User: My target is a DnaA N-terminal domain-containing protein from Sporomusa.

Target sequence: MAQIAAQSDLTLLWHQILQDLKKEMIKPLFDTWITNIVPIELNDSDLIVGTPKQFVKEWLEGRYNELLKDFVTKYTGKDLNIVYVNLDTALPIPEKSELRPLTQIEKLLRDFQGLTSEKQKKVIEFVEVLQTMD

Starting minibinder, 67 residues: GPSPEEIREFGREIIPLNRSLLEFYEENKGKYSEEEIRTSPEAYRYSAEYIREEIRDNVRGFLRWAQ

This is the structural model for those sequences.
Amino acid sequence: MAQIAAQSDLTLLWHQILQDLKKEMIKPLFDTWITNIVPIELNDSDLIVGTPKQFVKEWLEGRYNELLKDFVTKYTGKDLNIVYVNLDTALPIPEKSELRPLTQIEKLLRDFQGLTSEKQKKVIEFVEVLQTMD
Amino acid sequence: GPSPEEIREFGREIIPLNRSLLEFYEENKGKYSEEEIRTSPEAYRYSAEYIREEIRDNVRGFLRWAQ
């Protein structure tokens, strides 16, 4: 009963936060980073949420933690920490997937990583030029 | 650091995201005036400048993460 009541409170809190985030984020960003977050637990010091992949966890920690904390504080009145847990822990990707040929984009990203910082800046500048062309 | 498969998974997310950001910009171009873009945070998020910066930050963040 207590766990069920706590889950109901957490579900309400999370719903309120999502409604506010929709107003503060354009749809492509919301759909990519926020939609798949799973609320797990709320206690006196932490809000614990699950993410589907490690890169999502790290992205949220680096880019969206302060925004999420703003709304958590708004609805709880508390300065809670947000703890992100990668839920993709049970079934590692089979090693066969590591043997498949890299896509053109994967190869580009790997090769980019090997460039000096100066050359990386030049590639980014080139992409920016292409993206501004109508 | 991340495994090769984690790098591929992130790339499979970033590329469609950046495409979706461009499509979002094209679909909403002209919704707000330049004055509205200058004075409203909501309108600013529809601007070419905001979309370019998000695309740039997505690529930079991925590359930093992959190092």

What is the site like?

Reply: It is mostly helical, with nonpolar target residues I26, P28, L29, W33, F55 and W59, and charged ones including K53, R63 and D88. All structures and outcomes here are computed predictions, not measurements. Each step edits the binder and is compared with the incumbent, the best design so far.

User: Rank F10G+L17D+L22M+R60A against the starting design. Which is predicted to bind more strongly?

Reply: The starting design, by a wide predicted margin. In the binder's first helix, F10 packs against target W33, F55 and W59, and L17 against target P28, L29, T32 and W33. L22 and R60 make little contact. The variant has no reliable pose, plausibly because glycine removes a ring and aspartate brings charge to a greasy patch.

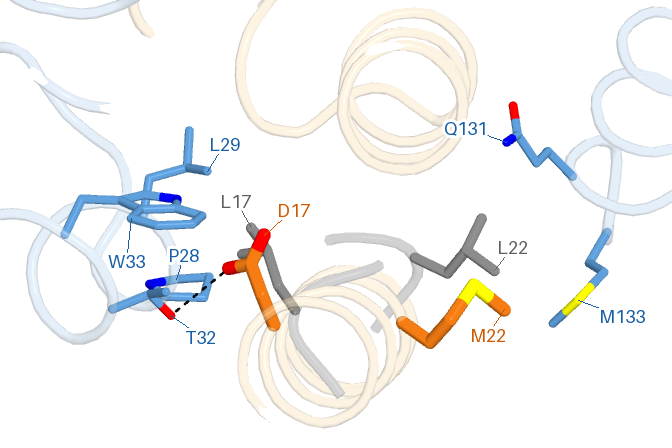
L17D and L22M with target P28, L29, T32, W33 and Q131, showing old side chains in gray, new ones in orange and the target's in blue. In every panel, a dashed line is a polar contact in that particular model; the text goes by what most predictions agree on, which may be fewer bonds.

User: If I skip R8N+E13G+F24L+R60Y, do I miss a better predicted binder?

Reply: No, predicted binding falls sharply. The binder shifts, losing R8's salt bridge to target E106 and E13's packing on target T32 and F55. L24 still meets target I26 and P28, while Y60 only grazes the target. Glycine may also destabilize the helix.

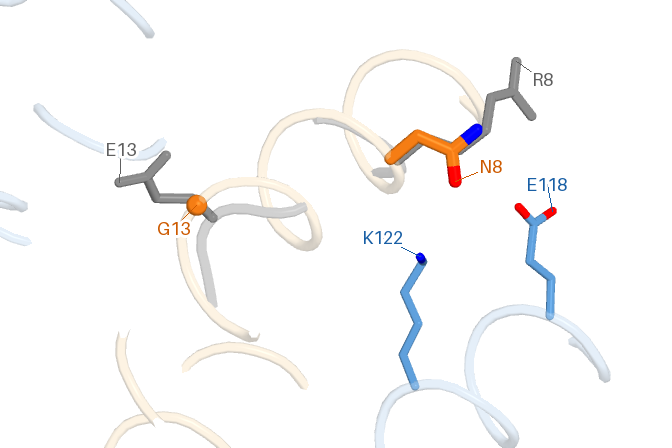
R8N and E13G with target E118 and K122, the old binder overlaid on the new pose.

User: Does F24V+R56N strengthen or weaken the modelled complex?

Reply: Neither, in the prediction. V24 keeps target P28 but loses I26, which binder L21 and R45 pick up, perhaps compensating. Binder R56's salt bridge to target E128 disappears and seems dispensable.

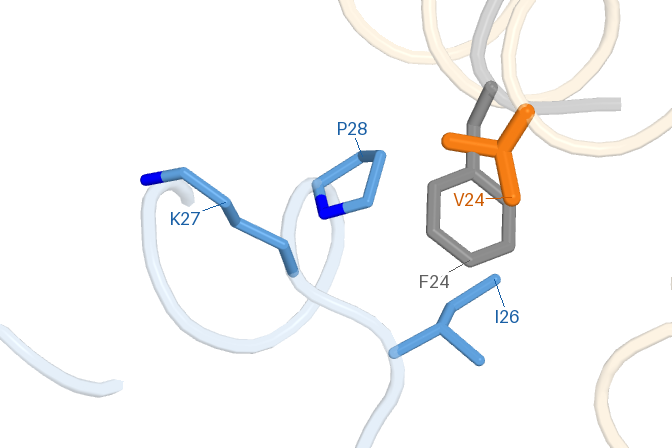
F24V with target I26, K27 and P28.

User: True or false: R8S+L17V is expected to favor binding.

Reply: False; it is predicted to disfavor binding heavily. S8 gives up the bridge to target E106, and V17 reaches only target T32, losing P28, L29 and W33. Valine is nonpolar but probably too short here, though either edit could be responsible.

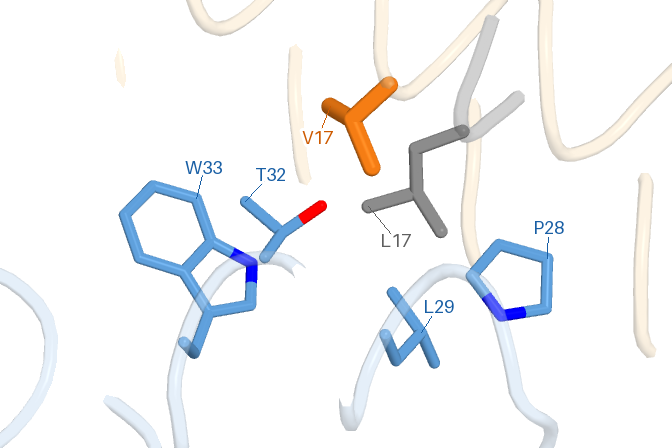
L17V with target P28, L29, T32 and W33.

User: Would I14E+L21F be expected to raise or lower binding?

Reply: It is predicted to lower it greatly. Binder I14 rests on target W33, and L21 on target P28 and L29. The variant finds no dependable pose. Burying glutamate against tryptophan could be costly, and phenylalanine may crowd its neighbors.

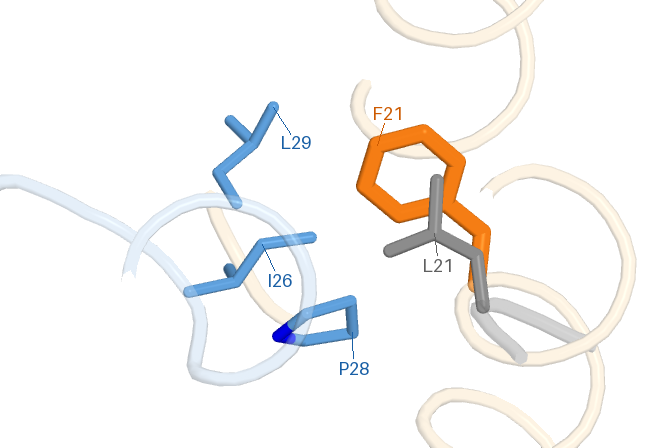
L21F with target I26, P28 and L29.

User: Which direction does predicted binding move with F10V+F24A?

Reply: Steeply downward, as modelled. V10 keeps target F55 but loses W33 and W59, and A24 only brushes target I26 and P28. Shrinking both rings probably leaves too much nonpolar surface uncovered.

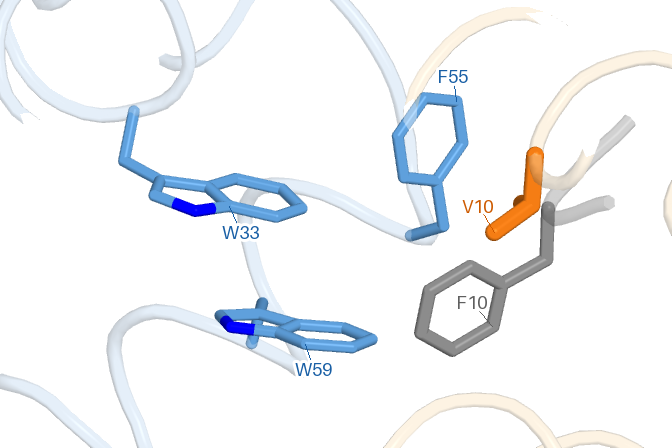
F10V with target W33, F55 and W59.

User: How does F10I+S20V+I51V+R52N rank against the incumbent?

Reply: The incumbent is predicted to be far stronger. I10 also reaches only target F55, suggesting that a branched side chain cannot replace the ring. V20 stays on target P28, while V51 and N52 lose their hold near target I26 and T132, respectively.

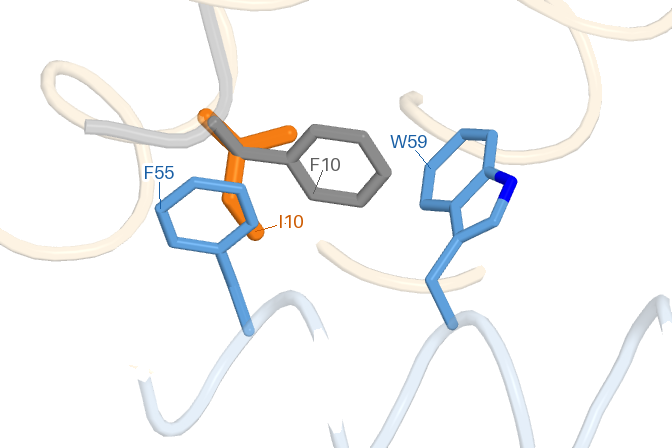
F10I with target F55 and W59, the old binder overlaid on the new pose.

User: Would skipping E5R+W65F mean missing a better predicted binder?

Reply: Yes, it is predicted to bind better and becomes the incumbent. Binder position 5 trades packing on target I93 for a salt bridge to target D88, despite the like charge of target K53 nearby. In the fourth helix, F65 keeps packing on target F55 and E58 but loses the hydrogen bond to E58. The pose shifts, bringing binder R45 into a bridge with target E24, Y50 onto target L29 and D57 onto target R63. Better charge pairing may contribute, but neither edit is isolated.

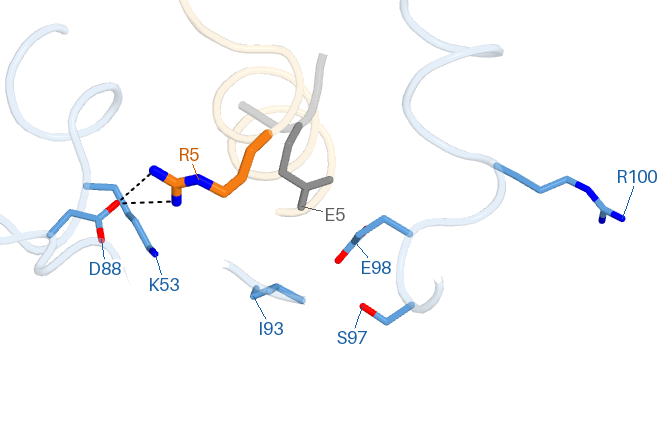
E5R with target K53, D88 and I93.

User: Does E13Q+F24W strengthen or weaken the modelled complex?

Reply: Predicted strength is about the same, so the incumbent stays. Q13 adds target T32 to its F55 contact, and W24 covers target I26 and P28 as phenylalanine does. Losses elsewhere, including binder R45's salt bridge, may offset any gain.

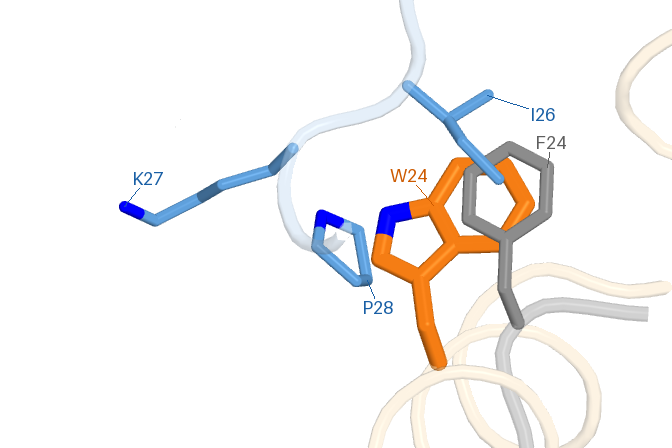
F24W with target I26, K27 and P28.

User: True or false: L17Q+E54L+R56H+Q67R is expected to favor binding.

Reply: False; the prediction is weaker binding. Q17 hydrogen-bonds to target T32 but abandons P28, L29 and W33. L54 stays on target L29 without the salt bridge to R63. H56 hydrogen-bonds to target E128, and R67 remains marginal. New polar bonds apparently fail to repay the lost packing.

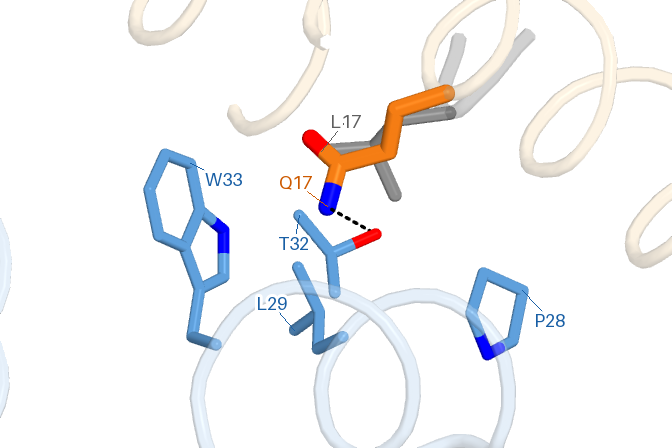
L17Q with target P28, L29, T32 and W33.

User: Is R12K+E13D+I15L+L22R predicted to raise or lower binding?

Reply: It is expected to lower it. D13 forms a salt bridge with target K53, and R22 with target E128. L15 meets target Q131, while K12 has no lasting contact. But the pose shifts, and binder E9 loses its bridge to target K53 and Y50 its packing on target I26, so the new pairs may merely displace useful contacts.

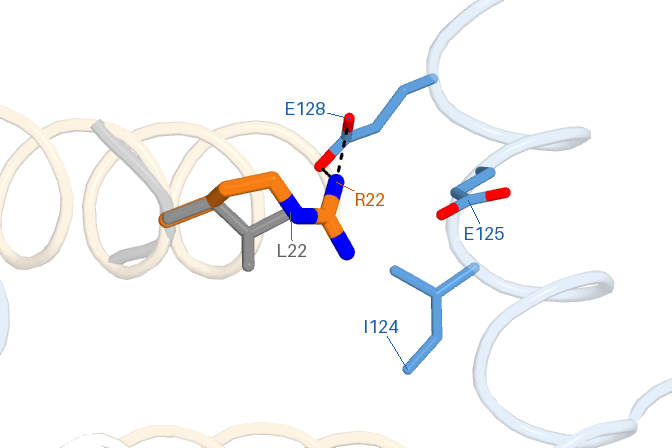
L22R with target I124, E125 and E128, the old binder overlaid on the new pose.

User: Which way does computed binding move with D57F+N58W?

Reply: Downward, in the prediction. F57 packs on target W59 and R63 but forfeits the salt bridge to R63. W58 spreads from target W59 to L29, W33 and R63. Meanwhile binder L21 and Y50 lose target L29, suggesting that the added bulk disturbs an existing fit.

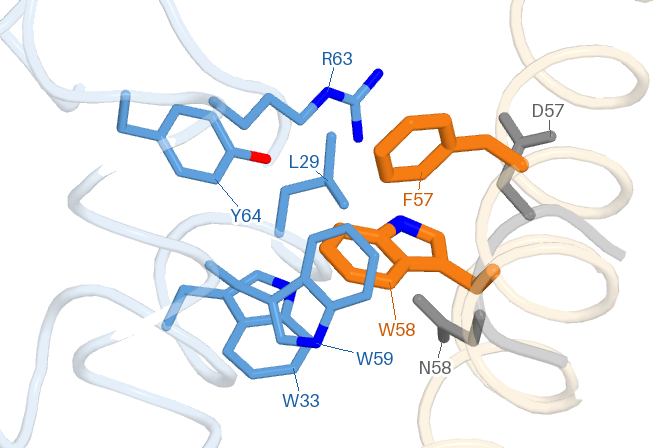
N58W and D57F with target L29, W33, W59 and R63.

User: Rank F10A+Y50V+R60M+L63D against the incumbent.

Reply: The incumbent is predicted to bind more strongly. A10 retains only target F55, V50 leaves target I26 and L29, and D63 leaves target F112. M60 makes no stable contact. The loss of nonpolar packing at three positions is a likely cause.

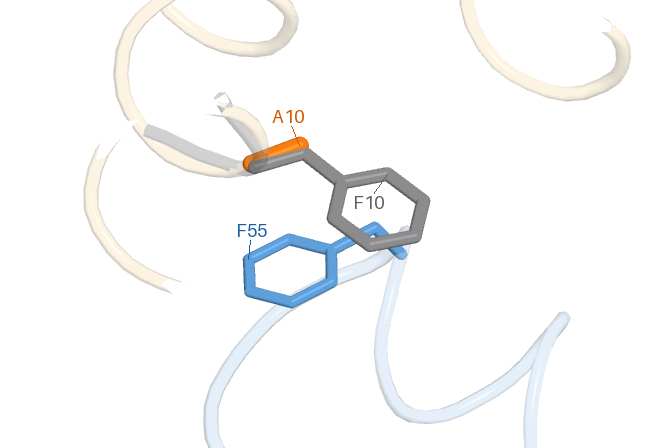
F10A with target F55, the old binder overlaid on the new pose.

User: If I pass over I15M+L21V+L22W+F24M, do I miss a better predicted binder?

Reply: No, predicted binding declines. V21 exchanges target L29 for I26, and binder Y50 also loses L29. M24 preserves the ring's contacts, M15 grazes target Q131, and W22 hydrogen-bonds to the backbone of target T132. Thinner coverage of target L29 may outweigh that addition.

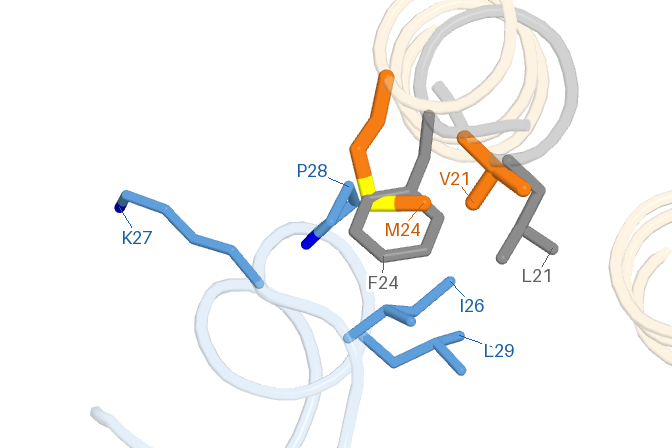
F24M and L21V with target I26, P28 and L29.

User: Does F10W+L21F+F24H+I55T strengthen or weaken the modelled complex?

Reply: It is predicted to weaken it greatly. W10, F21 and H24 retain their predecessors' partners, and T55 gains target I124. Yet the pose shifts: binder I14 loses target W33, and L17 and Y50 lose target L29. The larger side chains at 10 and 21 may push their neighbors away.

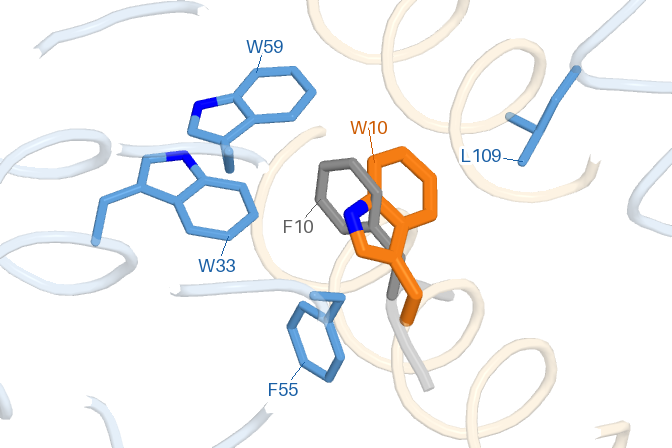
F10W with target W33, F55 and W59.

User: True or false: S20T+L21P+E54R+I55R is expected to favor binding.

Reply: False; predicted binding is far weaker, with no trustworthy pose. Binder S20 and L21 normally sit on target P28, where proline could disrupt their helix. R54 replaces the salt-bridge partner of target R63 with a like charge, and R55 adds another beside it. These are plausible causes only.

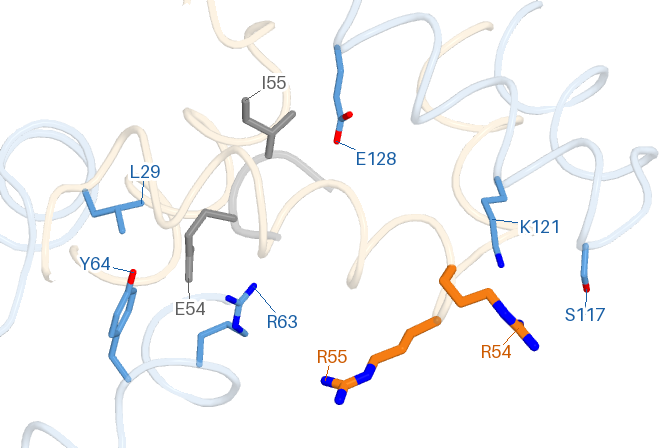
E54R and I55R with target L29, R63 and Y64, the variant overlaid on the earlier design's pose.

User: Would E6Q+S20V+L22F+L63I be expected to raise or lower binding?

Reply: Neither; predicted binding is about unchanged. Q6 remains marginal, V20 keeps target P28, F22 moves from target Q131 to M133, and I63 holds target F112 while adding I124. These positions appear tolerant of such swaps.

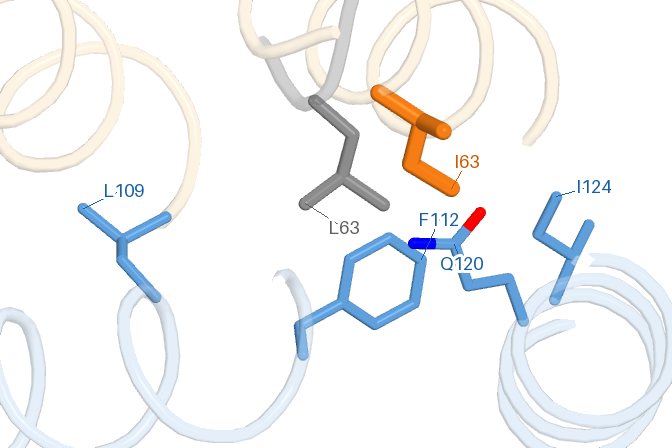
L63I with target L109, F112 and I124.

User: Which direction does predicted binding move with R12E+E13Q+F24W+E54Q?

Reply: Upward, as computed, making this the incumbent. Q13 packs on target T32 and F55, and W24 on target I26 and P28. Binder Q54 keeps target L29 but loses the bridge to R63, and position 12 has no lasting contact before or after. Since E13Q+F24W alone is neutral, the gain seems to need R12E, E54Q or both. The contacts do not explain it.

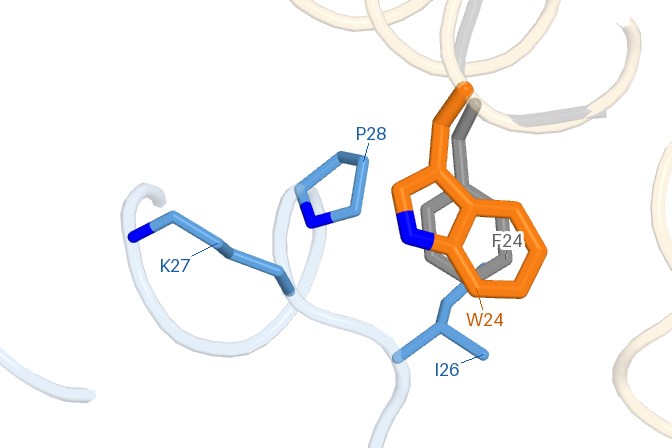
F24W with target I26, K27 and P28, the old binder overlaid on the new pose.

User: Which design is best overall?

Reply: The one carrying E5R+R12E+E13Q+F24W+E54Q+W65F. It is predicted to bind better than the start, with a confidently modelled interface.

Final sequence: GPSPREIREFGEQIIPLNRSLLEWYEENKGKYSEEEIRTSPEAYRYSAEYIREQIRDNVRGFLRFAQ

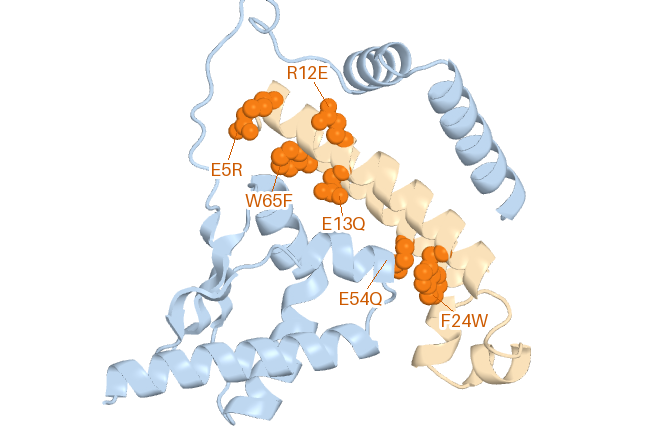
The final complex, with the target pale blue, the binder pale orange and side chains that differ from the start as orange spheres.

User: What does this target want from a binder?

Reply: The predictions favor a closely fitted nonpolar stripe along the binder's first helix: F10 against target W33, F55 and W59, I14 against W33, and leucines at 17 and 21 over target P28 and L29. Every variant changing these positions fares worse, though always alongside other edits. Binder position 24 is more forgiving, accepting valine or tryptophan.

Around that stripe, the favored design places Y50 on target I26 and L29, F65 on target F55, and glutamines at 13 and 54. Binder R5, E9, R45 and D57 pair with target D88, K53, E24 and R63, respectively.

The predictions argue against shrinking, charging or enlarging the stripe's side chains, putting glycine or proline in its helix, crowding binder positions 57 and 58, or adding peripheral polar bonds at the expense of packing on target L29 and W33.